# Designing a nanobody against a multi-ubiquitin domain-containing protein

The target is a multi-ubiquitin domain-containing protein from Bacillales.

Target sequence: MQEEKKEHQVQIYLNSRPRIVDKEKLSFRDVIVLYYGSYDENPNVAYTVSHKRNEHTPSVSMVDGDEVQVKEGMMFSVSKTDKS

Starting nanobody, numbered sequentially along the chain: QVQLVESGGGLVQAGGSLRLSCAASGNISKFFYAGWYRQTPGSQRELVATILNAKVVKAGNTNYVDSVKGRFTISGDNAKNTVYLQMSSLKPEDTAVYYCNLEQLPEGGGPPDEYWGQGTQVTVSS

All structures here, and all verdicts on whether a change strengthens, weakens or maintains binding, are computed rather than measured.

## 1. Tyr33 and Leu105

Problem: The binder's Tyr33, in the CDR1 loop, rests against target Arg19, and its Leu105, in CDR3, against target Tyr36. What does p.Tyr33Phe + p.Leu105Asp do?

Solution: The predicted effect is negative, so the starting design remains the parent. No reliable bound structure emerges. Aspartate may be a poor partner for an aromatic ring, though the binder's lost hydroxyl could also matter.

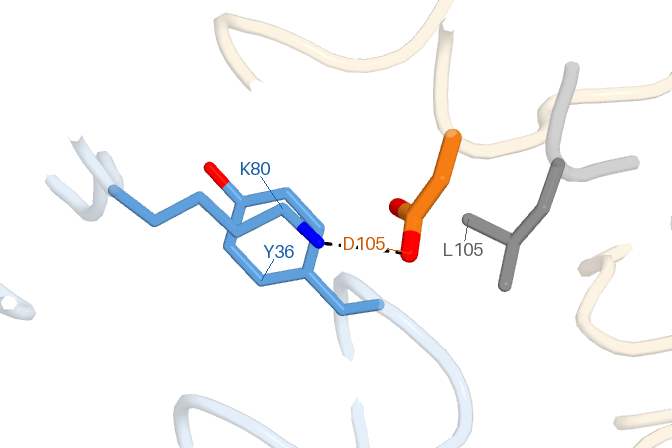
The change p.Leu105Asp near target Tyr36 and Lys80, with the old side chain gray, the new one orange and target residues blue. Here and below, any dashes link polar atoms that lie close in one sampled model; the discussion ignores those that don't recur across predictions.

## 2. Tyr33 and Pro111

Problem: Binder Tyr33 meets target Arg19, while Pro111 in CDR3 lies against target Tyr35. How does p.Tyr33Lys + p.Pro111Ile fare?

Solution: This variant is expected to hurt badly, and its position on the target is uncertain. Lysine may repel the arginine, and isoleucine may fit the tyrosine less neatly than proline's compact ring.

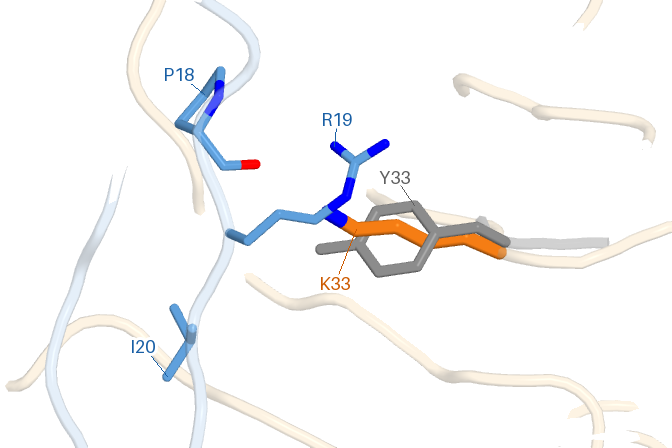
The change p.Tyr33Lys, overlaid on the parent's pose, with target Pro18, Arg19 and Ile20.

## 3. Tyr33 and Glu114

Problem: Binder Tyr33 leans on target Arg19, whereas Glu114 in CDR3 only grazes target Arg17. What follows from p.Tyr33His + p.Glu114Asp?

Solution: The predicted effect is strongly negative, with no dependable complex to inspect. Histidine may offer too little nonpolar surface for the arginine's carbon chain, but the shortened acid could share the blame.

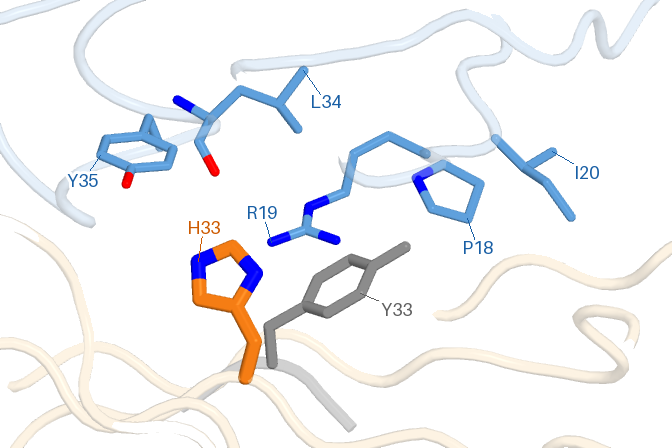
The change p.Tyr33His among target Pro18, Arg19, Ile20, Leu34 and Tyr35.

## 4. Lys58 and Glu114

Problem: The binder's Lys58, in CDR2, has no lasting target contact, and its Glu114 brushes target Arg17. What about p.Lys58Gly + p.Glu114Pro?

Solution: The pair is expected to help and becomes the parent. Gly58 lightly touches target Asp22 and Lys23, and Pro114 skims target Arg17. Such faint contacts explain little. Removing a positive charge near target Lys23, or stiffening CDR3, might contribute.

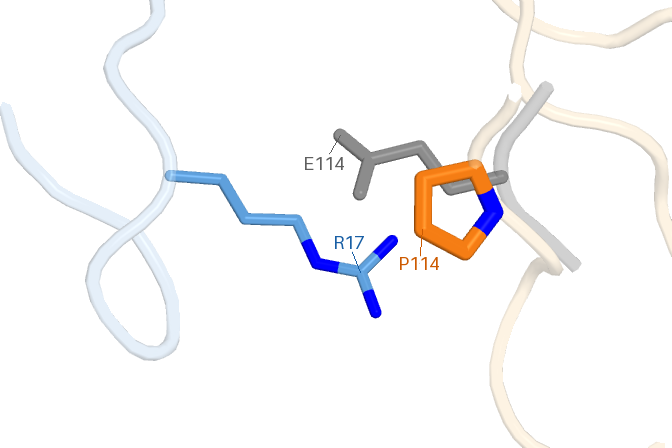
The change p.Glu114Pro beside target Arg17.

## 5. Tyr33 and Pro112

Problem: Binder Tyr33 contacts target Arg19. Pro112 in CDR3 sits against target Tyr35 and hydrogen-bonds through its backbone to target Arg17. How does p.Tyr33Gln + p.Pro112Leu compare?

Solution: A large negative effect is predicted, and the binding mode is unresolved. Losing proline may loosen the backbone that holds target Arg17, while glutamine makes position 33 more polar.

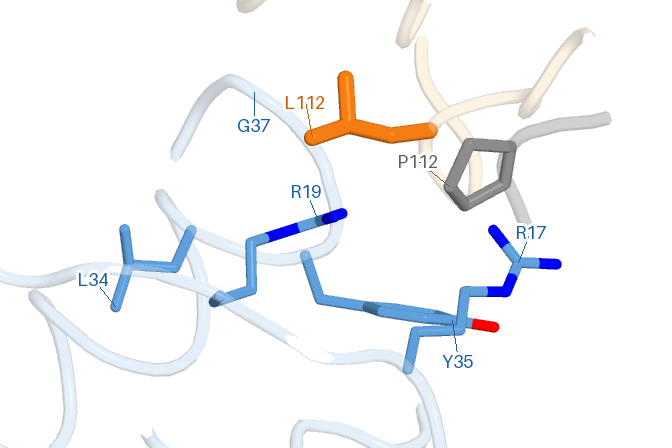
The change p.Pro112Leu with target Arg17, Arg19 and Tyr35.

## 6. Leu52, Val57 and Pro111

Problem: In CDR2, Leu52 just reaches target Leu34 and Val57 just reaches target Asp30. Binder Pro111 rests on target Tyr35. What comes of p.Leu52Val + p.Val57Glu + p.Pro111Ile?

Solution: Together they are expected to hurt severely. The new contacts are uncertain, but glutamate may repel target Asp30, and replacing Pro111 may again disturb the fit against the tyrosine.

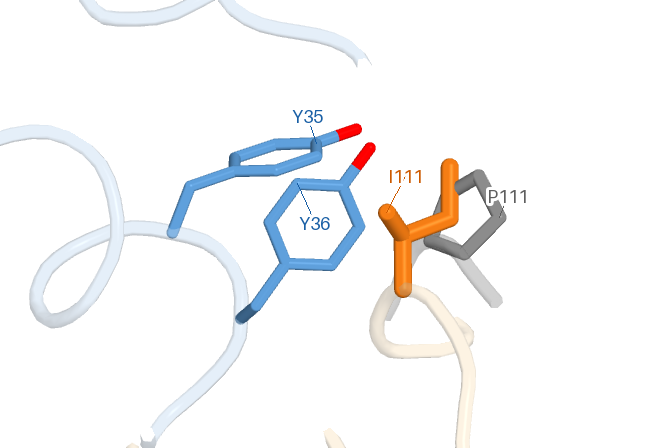
The change p.Pro111Ile, overlaid on the parent's pose, with target Tyr35 and Tyr36.

## 7. Gly58 and Gly110

Problem: Binder Gly58 skims target Asp22 and Lys23, and Gly110 in CDR3 skims target Tyr36. What happens with p.Gly58Arg + p.Gly110Ala?

Solution: The predicted effect is heavily negative, and the binder cannot be placed reliably. Glycine permits turns that other residues resist, which either loop may need. Arginine also returns a positive charge to the neighborhood of target Lys23.

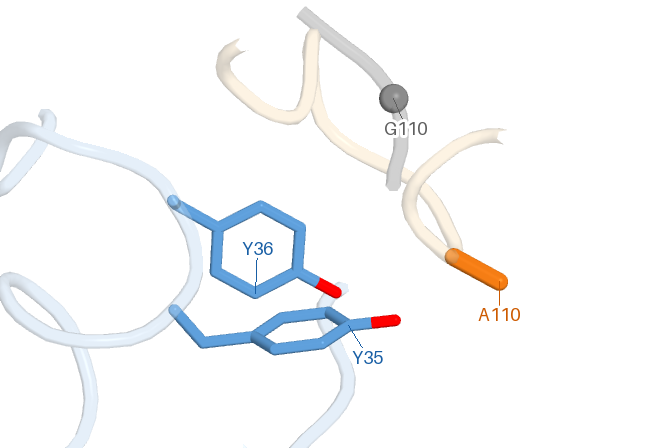
The change p.Gly110Ala, overlaid on the parent's pose, with target Tyr35 and Tyr36.

## 8. Glu103 and Pro111

Problem: Glu103 in CDR3 lies along target Arg17 and forms salt bridges with it and target Arg19. Binder Pro111 meets target Tyr35. Where does p.Glu103Tyr + p.Pro111Asp lead?

Solution: It is expected to hurt greatly, leaving no trustworthy complex. Neutral tyrosine cannot form those salt bridges, and an acid at 111 probably cannot stand in for the missing glutamate.

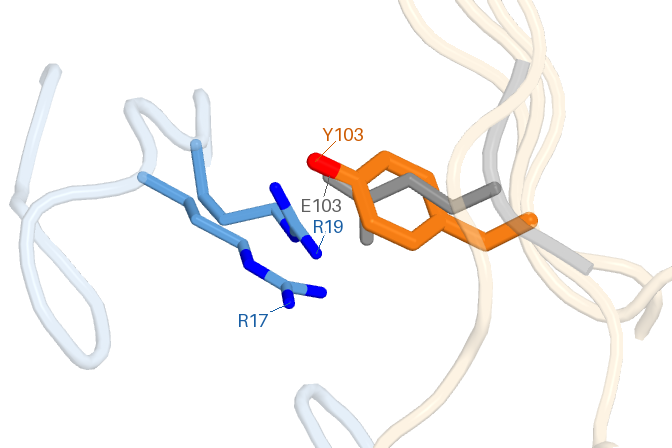
The change p.Glu103Tyr beside target Arg17 and Arg19.

## 9. Val56 and Pro114

Problem: Val56 in CDR2 nestles against target Val33 and Leu34, while binder Pro114 grazes target Arg17. What does p.Val56Ala + p.Pro114Asp bring?

Solution: The predicted effect is sharply negative, with no clear bound arrangement. Alanine may be too small to cover this hydrophobic patch, and aspartate gives up any rigidity that proline supplies.

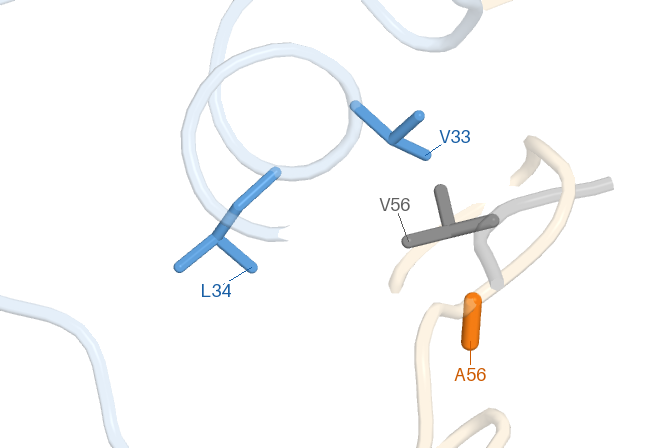
The change p.Val56Ala beside target Val33 and Leu34.

## 10. Phe32 and Val57

Problem: Phe32 in CDR1 covers target Leu34, Tyr35 and Gly37, where a helix ends. Binder Val57 brushes target Asp30. How does p.Phe32His + p.Val57Pro do?

Solution: The predicted effect is positive, and both changes are carried forward. His32 stays against target Tyr35 and hydrogen-bonds to the backbone of target Leu34 and Tyr35. Pro57's backbone bonds to target Lys23, and binder Ala54 now meets target Gly37. A helix's last turn exposes carbonyl oxygens, which histidine can plausibly cap as phenylalanine cannot. Proline may also steady CDR2.

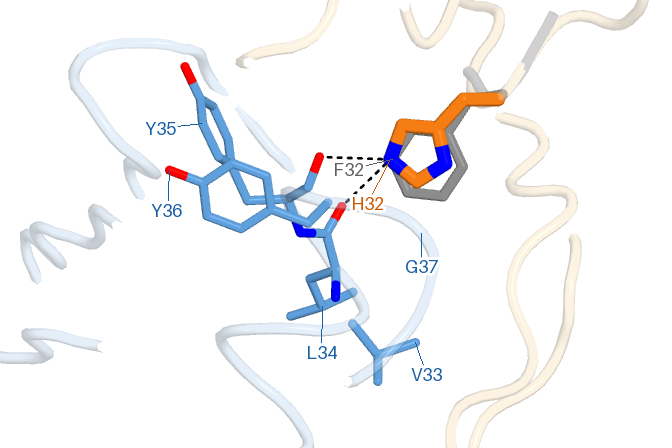
The change p.Phe32His beside target Val33 through Gly37.

## 11. Tyr33, Leu52 and Gln104

Problem: Binder Tyr33 rests on target Arg19, binder Leu52 grazes target Leu34, and Gln104 in CDR3 has no stable target contact. What results from p.Tyr33Ile + p.Leu52Arg + p.Gln104Ile?

Solution: This variant is expected to help and takes over as parent. Ile33 keeps the contact with target Arg19, suggesting that a ring is unnecessary. Ile104 finds no steady partner, and Arg52 sits near the like-charged target Arg19, so the changed residues' contacts do not explain the gain.

Shifts elsewhere may matter. Binder Pro57 settles on target Val33, binder Gly58 bonds backbone to backbone with target Asp22, and binder Lys69 hydrogen-bonds to target Gln9. Meanwhile, binder Ala54 leaves target Gly37, and binder Val56 leaves target Lys23 and Asp30.

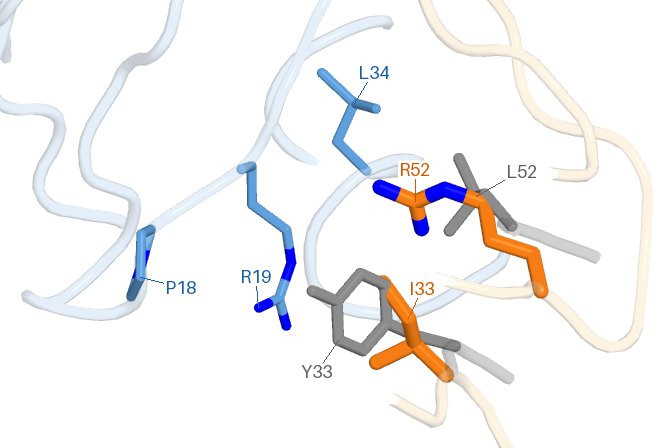
The changes p.Tyr33Ile + p.Leu52Arg with target Pro18, Arg19 and Leu34.

## 12. His32 and Glu103

Problem: Binder His32 bonds to the backbone of target Leu34 and Tyr35, and binder Glu103 pairs with target Arg17 and Arg19. What about p.His32Asn + p.Glu103Asp?

Solution: A strongly negative effect is predicted. Asn32 bonds only to target Tyr35, and Asp103 keeps the salt bridges but no longer lies along target Arg17. Binder Arg52 picks up the bond to target Leu34, and binder Pro112 replaces Leu105 against target Tyr36. Both new side chains are shorter, so reach may matter as well as chemistry.

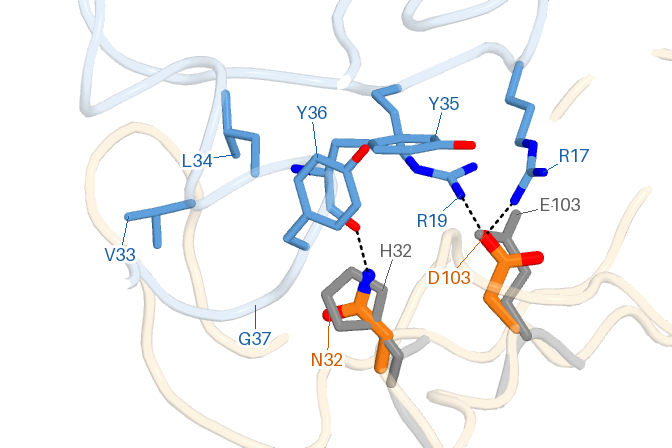
The changes p.His32Asn + p.Glu103Asp with target Arg17, Arg19, Leu34 and Tyr35.

## 13. Val56, Pro57 and Glu103

Problem: Binder Val56 and Pro57 press on target Val33, while binder Glu103 bridges target Arg17 and Arg19. How does p.Val56Phe + p.Pro57Lys + p.Glu103Trp fare?

Solution: The combination is expected to hurt badly and yields no credible complex. Tryptophan removes the charge that complements the arginines, and the larger CDR2 residues may crowd the target helix.

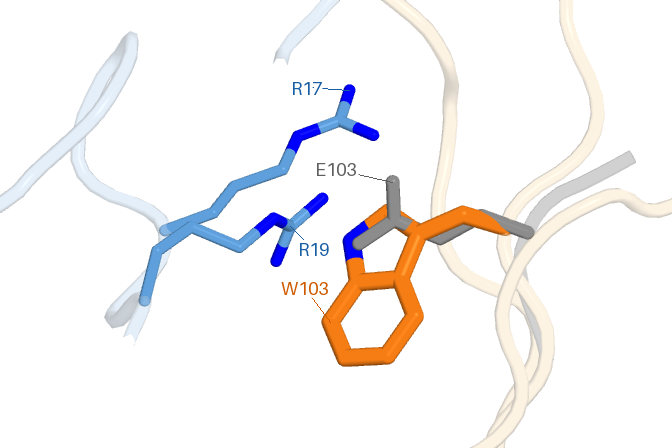
The change p.Glu103Trp, overlaid on the parent's pose, with target Arg17 and Arg19.

## 14. Glu103 and Leu105

Problem: Binder Glu103 pairs with target Arg17 and Arg19, and binder Leu105 touches target Tyr36. What does p.Glu103Lys + p.Leu105Ser do?

Solution: The predicted effect is very negative, and the geometry is uncertain. Lysine probably turns attraction into repulsion, while serine offers the tyrosine little hydrophobic surface.

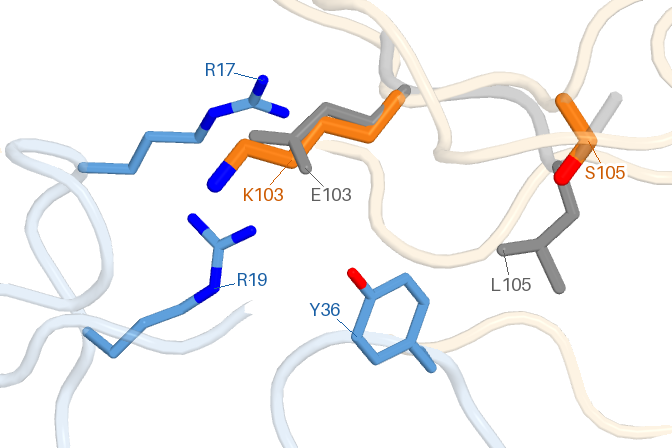
The changes p.Glu103Lys + p.Leu105Ser, overlaid on the parent's pose, with target Arg17, Arg19 and Tyr36.

## 15. Arg52 and Pro57

Problem: Binder Arg52 sits near the positive target Arg19, and binder Pro57 rests on target Val33. What follows from p.Arg52Ile + p.Pro57Gly?

Solution: These changes are expected to hurt considerably. Ile52 makes no persistent target contact, and Gly57 only brushes target Asp30. Lost packing and a floppier CDR2 may outweigh any relief from charge repulsion.

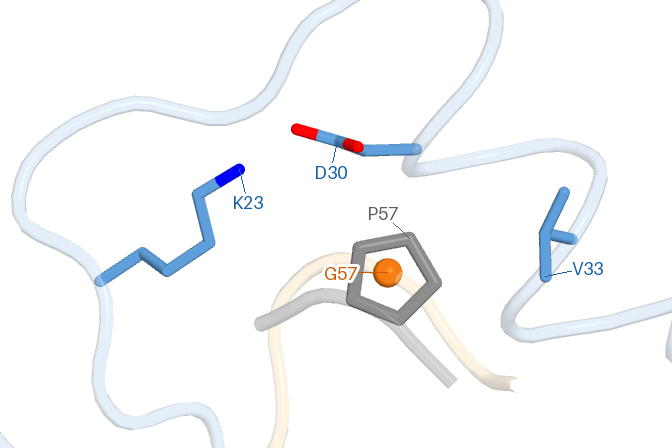
The change p.Pro57Gly with target Lys23, Asp30 and Val33.

## 16. Glu103 and Gly110

Problem: Binder Glu103 engages target Arg17 and Arg19, while binder Gly110 grazes target Tyr36. How does p.Glu103Tyr + p.Gly110Ala compare?

Solution: The predicted effect is large and negative, with no reliable placement. Lost salt bridges are a likely cause, but each change also appears in an earlier unfavorable variant, and neither is tested alone.

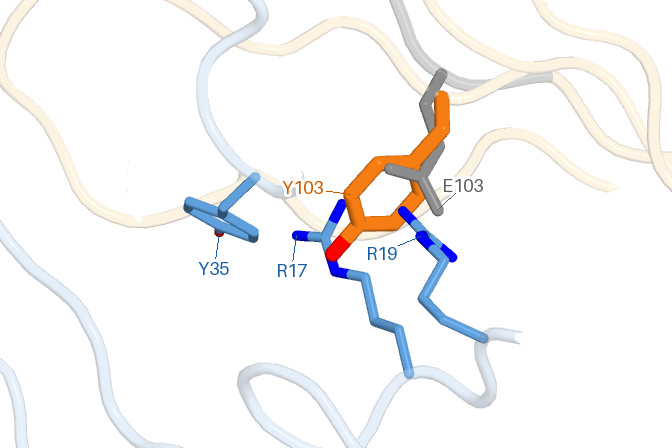
The change p.Glu103Tyr, overlaid on the parent's pose, with target Arg17, Arg19 and Tyr35.

## 17. Glu103 and Pro112

Problem: Binder Glu103 and Pro112 both hold target Arg17, and also contact target Arg19 and Tyr35, respectively. What comes of p.Glu103Asp + p.Pro112Tyr?

Solution: This pair is expected to hurt severely, and its contacts cannot be assigned with confidence. A shorter acid and a bulky replacement for proline may distort the fit around target Arg17.

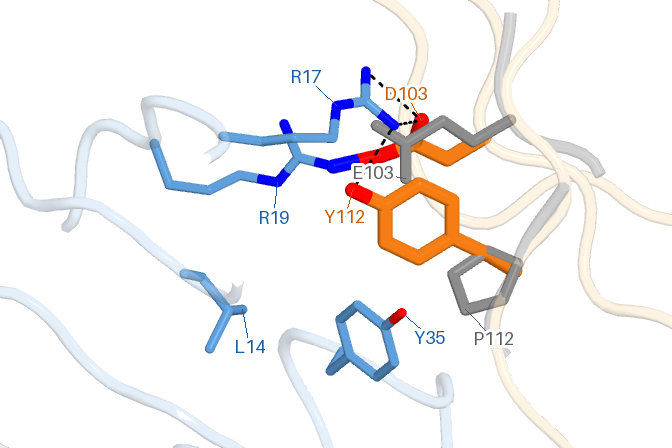
The changes p.Glu103Asp + p.Pro112Tyr with target Leu14, Arg17, Arg19 and Tyr35.

## 18. His32, Arg52 and Pro57

Problem: The binder's His32 bonds to target Leu34 and Tyr35, its Arg52 neighbors target Arg19, and its Pro57 meets target Val33. What happens with p.His32Lys + p.Arg52Asp + p.Pro57Lys?

Solution: The predicted effect is negative. Lys32 covers the helix end but bonds only to target Leu34, and brings its own positive charge near target Arg19. Asp52 merely grazes target Leu34, while Lys57's backbone bonds to target Lys23. Binder Val56 gains contacts, perhaps too little to offset the hydrogen bonds lost from binder Gly58 and Tyr64 to target Asp22 and Gln9.

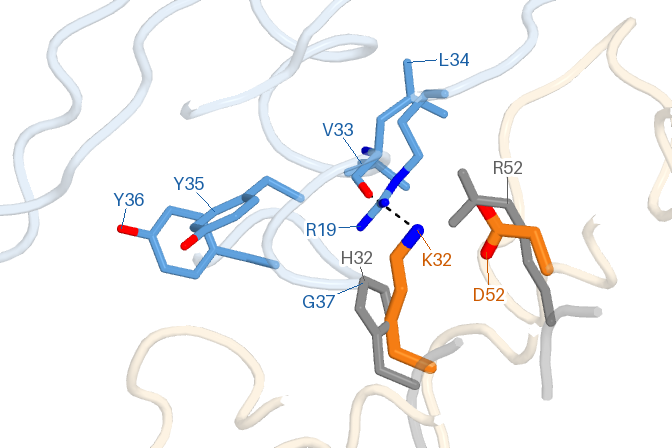
The changes p.His32Lys + p.Arg52Asp with target Arg19, Leu34, Tyr35 and Gly37.

## 19. Arg52 and Ala59

Problem: Binder Arg52 lies near target Arg19, and Ala59 in CDR2 lightly touches target Ile20, Asp22 and Leu34. Where does p.Arg52Asp + p.Ala59Phe lead?

Solution: It is expected to hurt, so the parent stays. Phe59 fits against target Val21, Lys23 and Leu34, but Asp52 forms no salt bridge. Binder Ala54 and Val56 gain contacts, while binder Pro57, Gly58 and Lys69 lose theirs with target Val33, Asp22 and Gln9, respectively. The added packing may come at the cost of displacing CDR2.

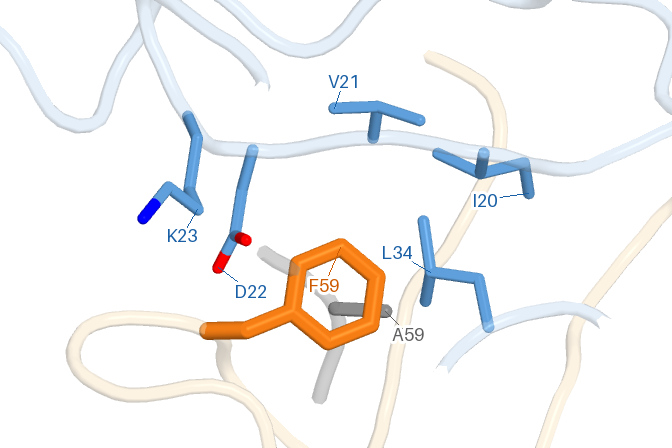
The change p.Ala59Phe among target Ile20, Val21, Asp22, Lys23 and Leu34.

## What this target wants from a binder

The best design is variant 11, predicted to be far better than the start. It carries p.Phe32His + p.Tyr33Ile + p.Leu52Arg + p.Val57Pro + p.Lys58Gly + p.Gln104Ile + p.Glu114Pro.

Final sequence: QVQLVESGGGLVQAGGSLRLSCAASGNISKFHIAGWYRQTPGSQRELVATIRNAKVPGAGNTNYVDSVKGRFTISGDNAKNTVYLQMSSLKPEDTAVYYCNLEILPEGGGPPDPYWGQGTQVTVSS

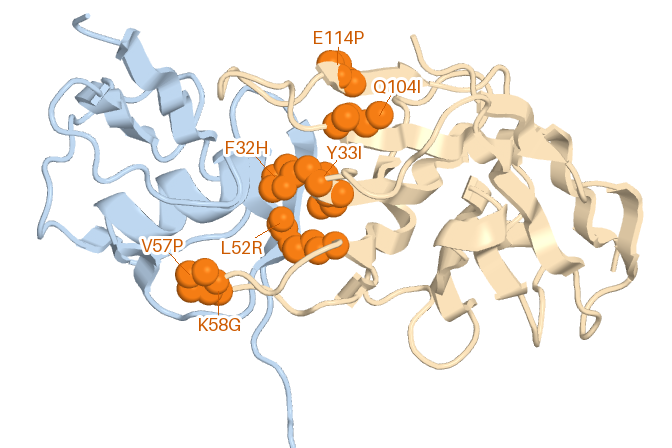
The final complex, with the target pale blue, the binder pale orange and side chains that differ from the start as orange spheres.

Every variant combines changes, so preferences at single positions are inferences. In CDR3, the predictions favor glutamate at 103, with the charge and reach to engage target Arg17 and Arg19. They also favor nonpolar Leu105, Pro111 and Pro112 against target Tyr35 and Tyr36, glycine at 110, and Pro114 against target Arg17.

In CDR1, they favor histidine at 32 to hydrogen-bond with the target's helix end, and a hydrophobic residue at 33 against target Arg19. In CDR2, compact Val56 and Pro57 cover target Val33, while Gly58 bonds to the backbone of target Asp22. The unchanged framework completes the modelled interface: binder Tyr37, Leu47 and Asn63 cover target Pro18 and Ile20, and binder Tyr64, Asp66 and Lys69 bond to target Gln9.

The predictions argue against replacing the binder's Glu103, loop prolines or Gly58 and Gly110, and against strongly polar side chains at 33. They also caution against judging by charge alone: binder Arg52 looks unfavorable beside target Arg19, yet every variant that replaces it is expected to hurt.